Scientist: What surface of the target does this nanobody cover?

Colleague: Mainly one helix, a neighboring strand and the loop joining them, on a BLUF domain-containing protein from Sphingomonas parva. Every structure and binding outcome here is a model's prediction, not an assay measurement.

Scientist: Here are the sequences, numbered sequentially along each chain rather than by an antibody scheme.

Target: MLSETLLRKRHEGKTRTASGWRRPEEGTTLKTLLFVSASRIERTEEAEQLRAIVAAGRRRNASLGVYSALVAARGHFGEVVDGPEDHVDAVMATIAGDPRHERVKVVLEQTVAGAPPRPGMDLVYSGGSLYVARYITPLIELDRGARDQAELASQLLYMIRELARACPS

Starting nanobody: QVQLVESGGGLVQPGGSLRLSCVASGFTSSFYTDNWFRQAPGKEREFVAGVFNNGGSPYYADSVKGRFTVSRDDAKNTVYLQMNSLKPEDTGVYYCKRSVLNTGRDLWGQGTQVTVSS

The predicted pose of the binder on its target:
């Protein structure tokens, strides 16, 4: 089921820029998703598999106008996905089906205003830091509705976006 | 409590069509994705197609684009995979997987066999 009708219903008045309103494609609603997951990648294969994930993600995201930033820490993933709503949703279906991780949990979903992102994908952290992992592990382990989820998700989103700013050219 | 049951597999000639169904029972979440996977003999399970229950366009593996269509019937709590122009390389066991995105729970069906042979 495609969302063409939903896109048409959301066309009105959603664009703006610093020098005046700049329109994205008419009907484009932008979305941010943040998810966490448990990695199924063996440590000895991690570098190769992460390169493959990023390479495939860059191609996919380019064709969909999507940007994503991935953190891999101590057997867990955290990832933000930004772009047009329908395309972010399509990317999430693919991500949820990827066998290199499991227990995918969306911990933040928000509709955003503004310009579409520059498409792409970055691996913004890969390593064994307990400090970095502390942003991810509590979100994976919390049950639905825990009072801290919104605060923890905001902290993780902030960290990922700061790492992404330090990463790309 | 929650079960996914696939059906609709069978033996078909190359160029033929099949429609697979995955019926979910006992499920109460409204935030999930449904994915189809397949596993050929001697190979690893591979992604085929997926769809997000909150809207958005379905996504397909390159090998099936244009030939397969995923759809949902919410009244029957069923997701379908329409497979057209079937090829011998489409042979395998087809599984549905539901990823419950608000909890991180993964649910798998037991699979249904598809055989494409002349």
């Amino acid at each position: 089921m495609l969302s063409e009708t939903l896109l048409r219903k959301r066309h009105e008045g959603k664009t703006r820029t610093a020098s005046g309103w700049r329109r994205p494609e008419e009907g484009t609603t932008l979305k941010t998703l943040l998810f966490v997951s448990a990695s199924r990648i063996e440590r000895t294969e991690e570098a190769e598999q992460l390169r493959a994930i990023v390479a495939a993600g860059r191609r996919r995201n380019a064709s969909l106008g999507v940007y994503s930033a991935l953190v891999a820490a101590r057997g867990h993933f955290g990832e933000v996905v930004d772009g047009p709503e329908d395309h972010v949703d399509a990317v999430m279906a693919t991500i949820a089906g990827d066998p290199r991780h499991e227990r995918v949990k969306v911990v933040l979903e928000q509709t955003v205003a503004g310009a579409p992102p520059r498409p792409g994908m970055d691996l913004v952290y890969s390593g064994g830091s307990l400090y970095v992992a502390r942003y991810i592990t509590p979100l994976i382990e919390l049950d639905r509705g825990a009072r801290d989820q919104a605060e923890l998700a905001s902290q993780l989103l902030y960290m990922i976006r700061e790492l992404a700013r330090a990463c790309p050219s | 409590q929650v079960q996914l049951v696939e059906s609709g597999g069978g033996l078909v000639q190359p160029g033929g069509s099949l429609r697979l169904s995955c019926v979910a029972s006992g499920f109460t979440s409204s935030f999930y994705t449904d994915n189809w996977f397949r596993q050929a003999p001697g190979k690893e399970r591979e992604f085929v197609a997926g769809v997000f229950n909150n809207g958005g366009s379905p996504y397909y593996a390159d090998s099936v684009k244009g030939r397969f269509t995923v759809s949902r019937d919410d009244a029957k709590n069923t997701v379908y995979l329409q497979m057209n122009s079937l090829k011998p390389e489409d042979t395998g066991v087809y599984y549905c997987k539901r990823s419950v995105l608000n909890t991180g729970r993964d649910l798998w069906g037991q699979g249904t066999q598809v055989t494409v042979s002349s």

Each mutant is built on the incumbent, the best design so far, and compared with it. Give a verdict on N54->R/P58->D in the binder's CDR2: is predicted binding tighter, looser or the same?

Colleague: Predicted to be much tighter, so both substitutions stay. N54 only grazes target D89, whereas R54, in a shifted pose, forms a salt bridge with target E109 despite the like charge of K31 nearby. Neither P58 nor D58 makes a steady contact. The bridge is a plausible cause, but the pair shares the credit.

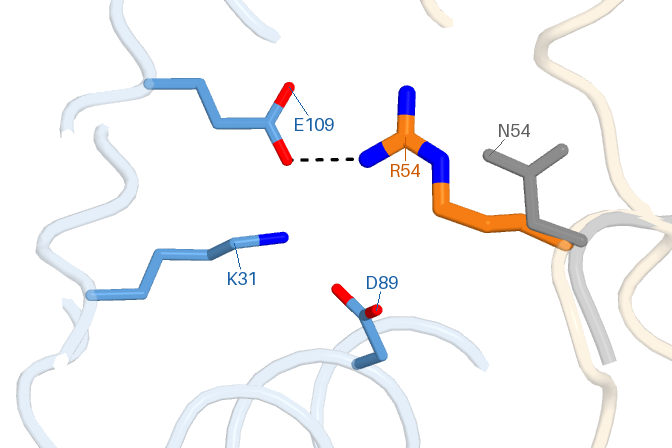
N54->R near target K31, D89 and E109, with the old binder overlaid on the new pose, the old side chain gray, the new one orange and target residues blue. Only one of the repeated predictions is pictured each time, with dashes for its possible hydrogen bonds; the text goes by what most predictions agree on, which may be fewer bonds.

Scientist: Is the predicted effect of S99->V/N102->S in CDR3 positive, negative or null?

Colleague: Negative, so the incumbent stands. S99 brushes target A96, and valine adds a faint contact with V104. Residue 102 skims target K105 either way. These small differences don't explain the drop.

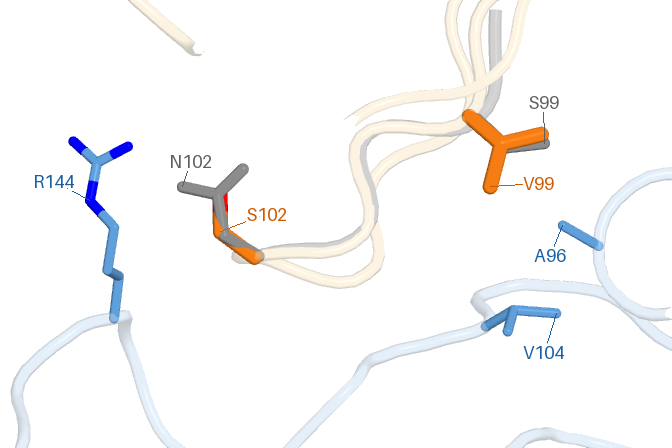
S99->V/N102->S with target A96, V104 and R144.

Scientist: Does S30->T in CDR1, paired with S99->V, do anything to predicted binding?

Colleague: Yes, it strengthens it, and this mutant becomes the incumbent. Residue 30 has no steady contact before or after. V99 again reaches lightly toward target A96 and V104, nonpolar neighbors that should suit valine better than serine, though neither substitution is isolated.

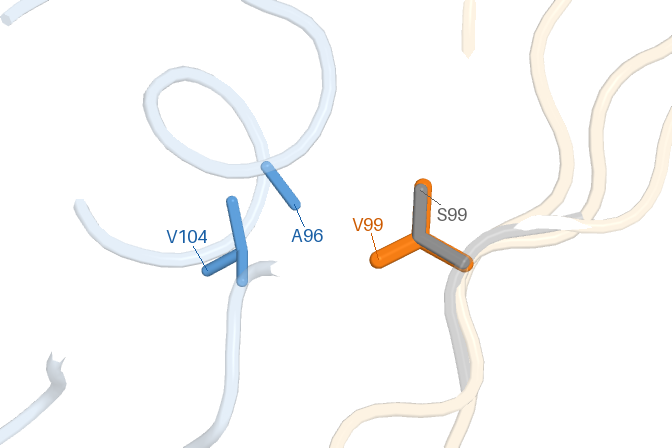
S99->V with target A96 and V104.

Scientist: Where does V99->M/G104->W in CDR3 land relative to the incumbent?

Colleague: Far below it in predicted affinity. V99 lies near target A96 and V104, and the binder's G104 skirts target R103, V104 and K105. The mutant has no reliable pose. Both side chains grow, so crowding is a reasonable guess.

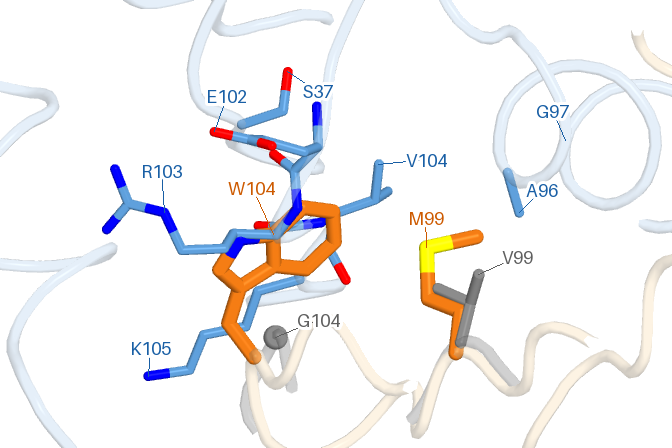
V99->M/G104->W overlaid on the earlier pose, near target A96, R103, V104 and K105.

Scientist: Is D34->T in CDR1, with N102->S, predicted to improve binding, or is it a liability?

Colleague: A serious liability. Residue 34 has no steady target contact in either form, and S102 grazes target K105 as asparagine does. Elsewhere, binder Y59 loses the packing it has against target L6 in the incumbent, hinting at an indirect effect.

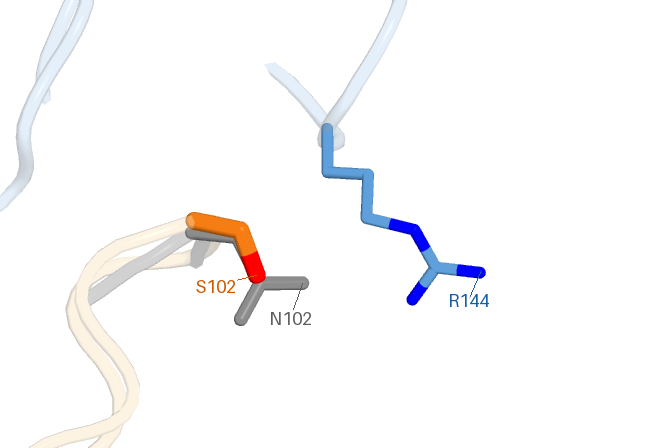
N102->S with target R144.

Scientist: Tell me what F31->Q/D58->N, in CDR1 and CDR2, does to predicted affinity.

Colleague: Lowers it sharply. Q31 still rests on target V106, but a polar amide is probably a poorer partner for valine than phenylalanine is. In the incumbent, D58 lies just within reach of target R8 and K9; neutral N58 loses those contacts and perhaps some charge attraction. The binder's framework F47 also comes off target G97.

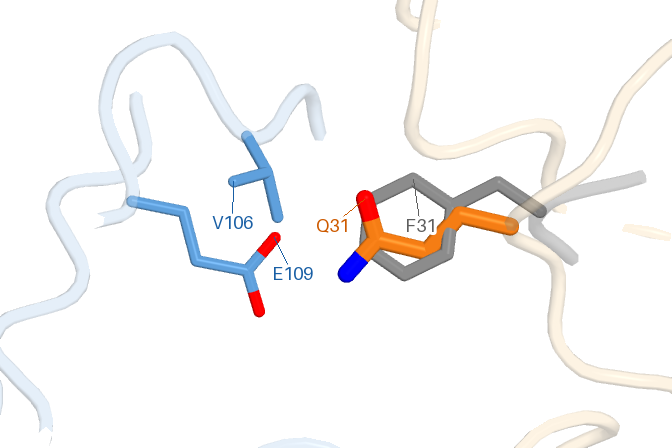
F31->Q with target V106 and E109.

Scientist: Tighter, looser or the same for Y59->L/T103->R, in CDR2 and CDR3?

Colleague: Predicted to be much looser. Y59 sits against target L6 and T94, and T103 brushes K105, but the mutant can't be placed with confidence. Leucine gives up the ring, and arginine brings positive charge toward a lysine; either could hurt.

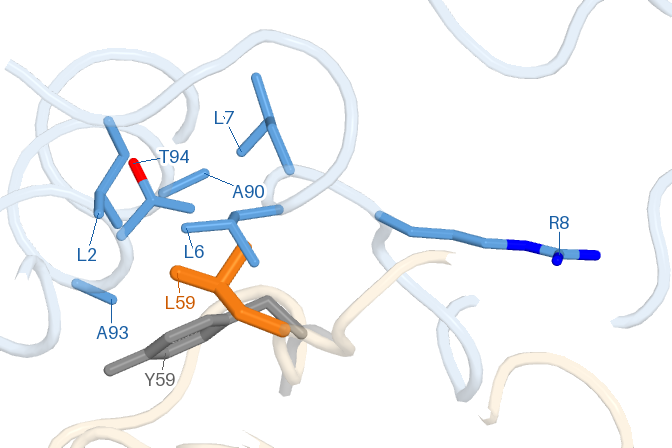
Y59->L overlaid on the earlier pose, near target L6, A93 and T94.

Scientist: Is F52->W/D58->Y in CDR2 positive, negative or null?

Colleague: Strongly negative for predicted binding. Tryptophan keeps F52's contacts with target D89 and A93 and adds M92. But Y58 loses the light contacts with target R8 and K9, the pose moves, and binder Y59 leaves L6. Touching more of the helix doesn't guarantee a better fit.

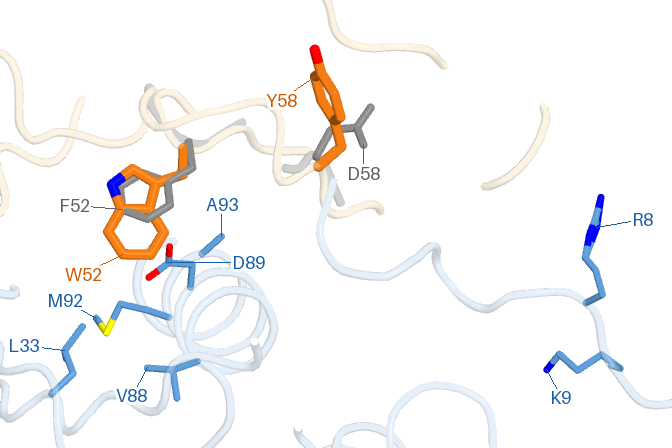
F52->W/D58->Y with target R8, K9, D89, M92 and A93.

Scientist: Does N102->S on its own do anything?

Colleague: Yes, it weakens predicted binding. The faint contact with target K105 remains, yet the pose shifts and binder Y59 again leaves L6. Asparagine may help shape CDR3. This fits both earlier losses involving S102, and suggests that D34->T adds harm of its own.

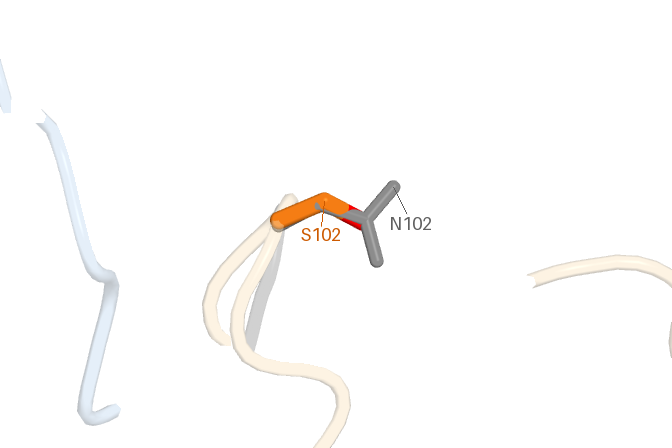
N102->S, with no target residue close enough to draw.

Scientist: Where does Y59->H in CDR2 land?

Colleague: Above the incumbent in predicted affinity, and it takes over. Tyrosine leans on target L6 and T94. Histidine gives up L6, keeps T94, and both packs against A93 and hydrogen-bonds to its backbone. A compact ring that can donate a hydrogen bond seems to suit this helix, and leucine offers neither feature. The L6 contact itself appears dispensable.

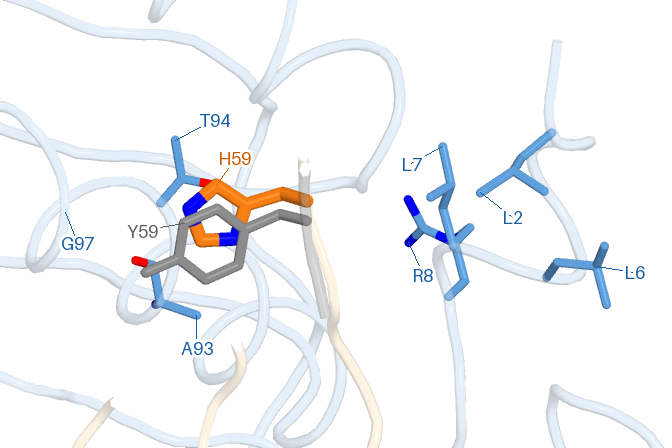
Y59->H with target L6, A93, T94 and G97.

Scientist: Is T33->A/S57->K, in CDR1 and CDR2, an improvement or a liability?

Colleague: A predicted liability. T33 packs against target A96, which the shorter alanine hardly reaches. S57 nestles against target A90, whereas lysine only skims A93. Binder F52 gains M92, but that apparently doesn't offset two loosened helix contacts.

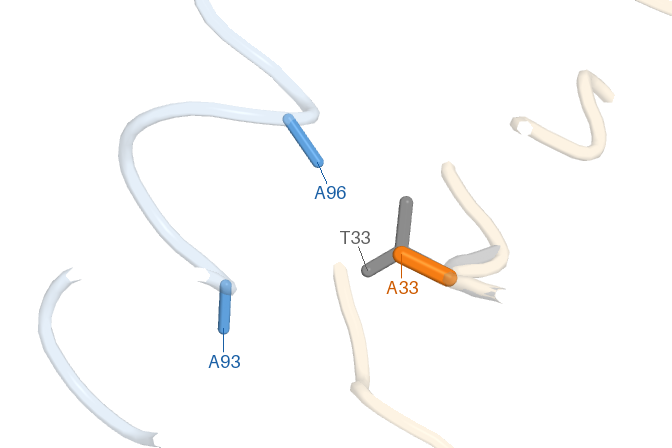
T33->A with target A93 and A96.

Scientist: What does F31->L/R54->S, in CDR1 and CDR2, do to affinity?

Colleague: The prediction falls steeply. Leucine still covers target V106, but S54 has no steady contact, so the E109 salt bridge is gone. Binder F37 gains target G97 and F52 gains M92, without rescuing it. The lost bridge is the obvious suspect, though leucine may contribute.

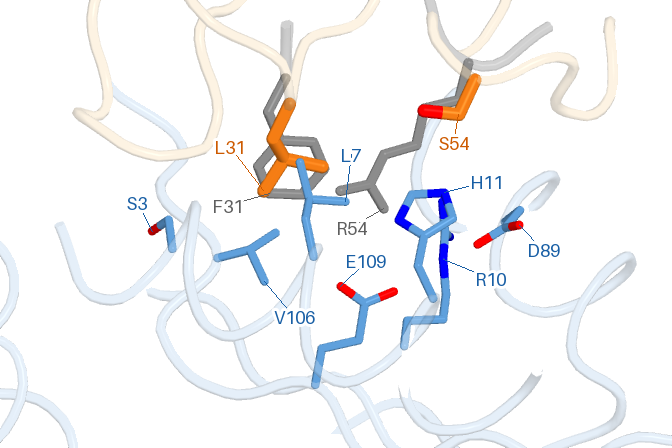
F31->L/R54->S with target D89, V106 and E109.

Scientist: What's the verdict on F52->L/L101->I, in CDR2 and CDR3?

Colleague: Far looser, by prediction. F52 lies on target D89 and A93, while L101 packs against M92 and V106 and makes a backbone-to-backbone hydrogen bond with V106. No dependable pose emerges for the mutant. Losing the flat ring, or branching next to that bonded backbone, could spoil the fit.

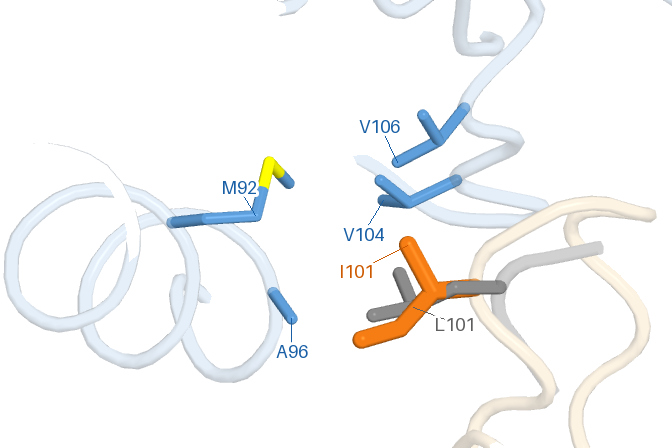
L101->I overlaid on the earlier pose, near target M92, A96, V104 and V106.

Scientist: Positive, negative or null for F31->Y/T103->Y, in CDR1 and CDR3?

Colleague: Very negative in the prediction. Y31 still sits on target V106, and Y103 grazes K105 as threonine does, so the contacts don't explain it. Glutamine, leucine and tyrosine at 31 all keep V106 and all appear in poorer mutants, but always with a second substitution.

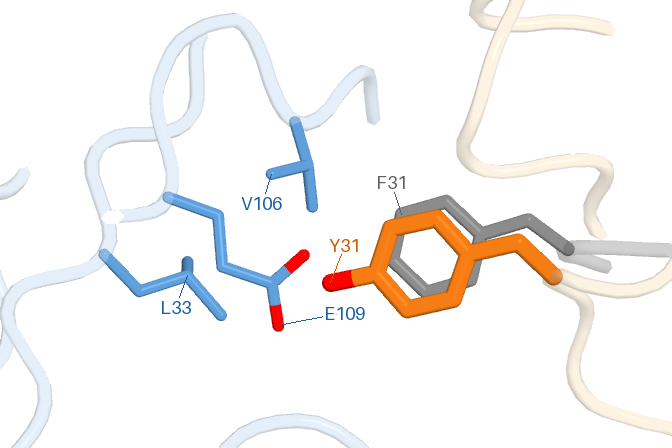
F31->Y with target L33, V106 and E109.

Scientist: Does R54->H/V99->D, in CDR2 and CDR3, change predicted binding?

Colleague: Yes, it weakens it greatly. In the incumbent, R54 pairs with target E109 and V99 is settled against A96; the mutant's placement is uncertain. Histidine is shorter and mostly uncharged, and aspartate brings charge to a nonpolar spot, so both contacts may suffer.

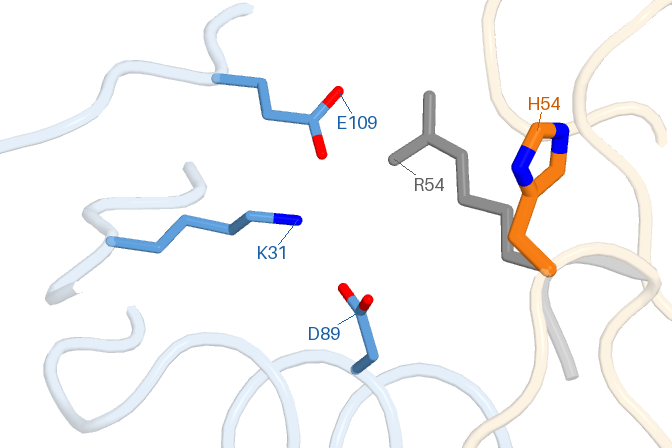
R54->H overlaid on the earlier pose, near target K31, D89 and E109.

Scientist: And where does L101->W/N102->E in CDR3 land?

Colleague: Far below the incumbent in predicted binding. L101 holds target M92 and V106, N102 brushes K105, and the mutant finds no convincing pose. Tryptophan may be too bulky, and glutamate may disturb the loop, as serine seems to.

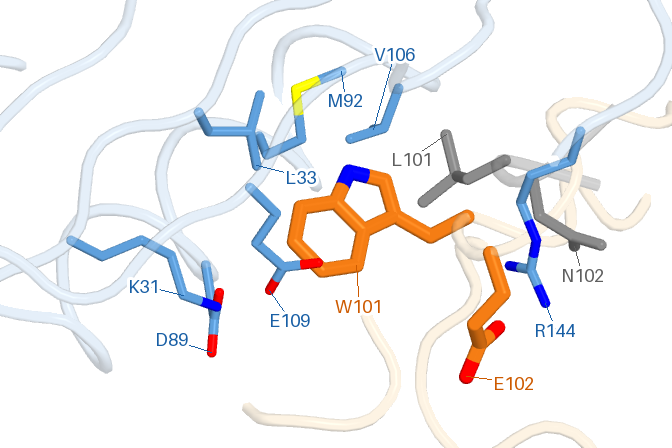
L101->W/N102->E overlaid on the earlier pose, near target M92, V106 and E109.

Scientist: Which design is best overall?

Colleague: The one carrying S30->T/N54->R/P58->D/Y59->H/S99->V. It is predicted to bind far better than the start, with a confidently modelled interface.

Its sequence is: QVQLVESGGGLVQPGGSLRLSCVASGFTSTFYTDNWFRQAPGKEREFVAGVFNRGGSDHYADSVKGRFTVSRDDAKNTVYLQMNSLKPEDTGVYYCKRVVLNTGRDLWGQGTQVTVSS

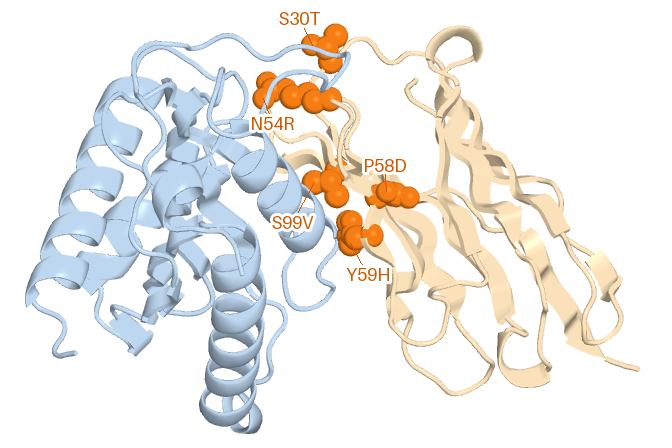
The whole final complex, with the target pale blue, the binder pale orange and side chains that differ from the start as orange spheres.

Scientist: So what does this target want from a binder?

Colleague: On its helix, the predictions favor close packing: binder F52 on D89 and A93, small S57 on A90, T33 and V99 on A96, and F47 on G97. The clearest preference is histidine at 59, hydrogen-bonded to the backbone of target A93.

Along the strands and loop, they favor nonpolar F31 and L101 on target V106, with L101 also bonding to its backbone and reaching M92, and a long, positive R54 paired with E109. Binder D106 hydrogen-bonds to the backbone of target R103, though no mutant tests it.

They also favor keeping the binder's N102, and probably D34 and D58, despite little direct contact. They argue against extra bulk at binder positions 52, 99, 101, 103 and 104, charge at 57 or 99, and shortening R54. Those warnings come from paired substitutions, so each is less certain than the preferences for H59 and N102.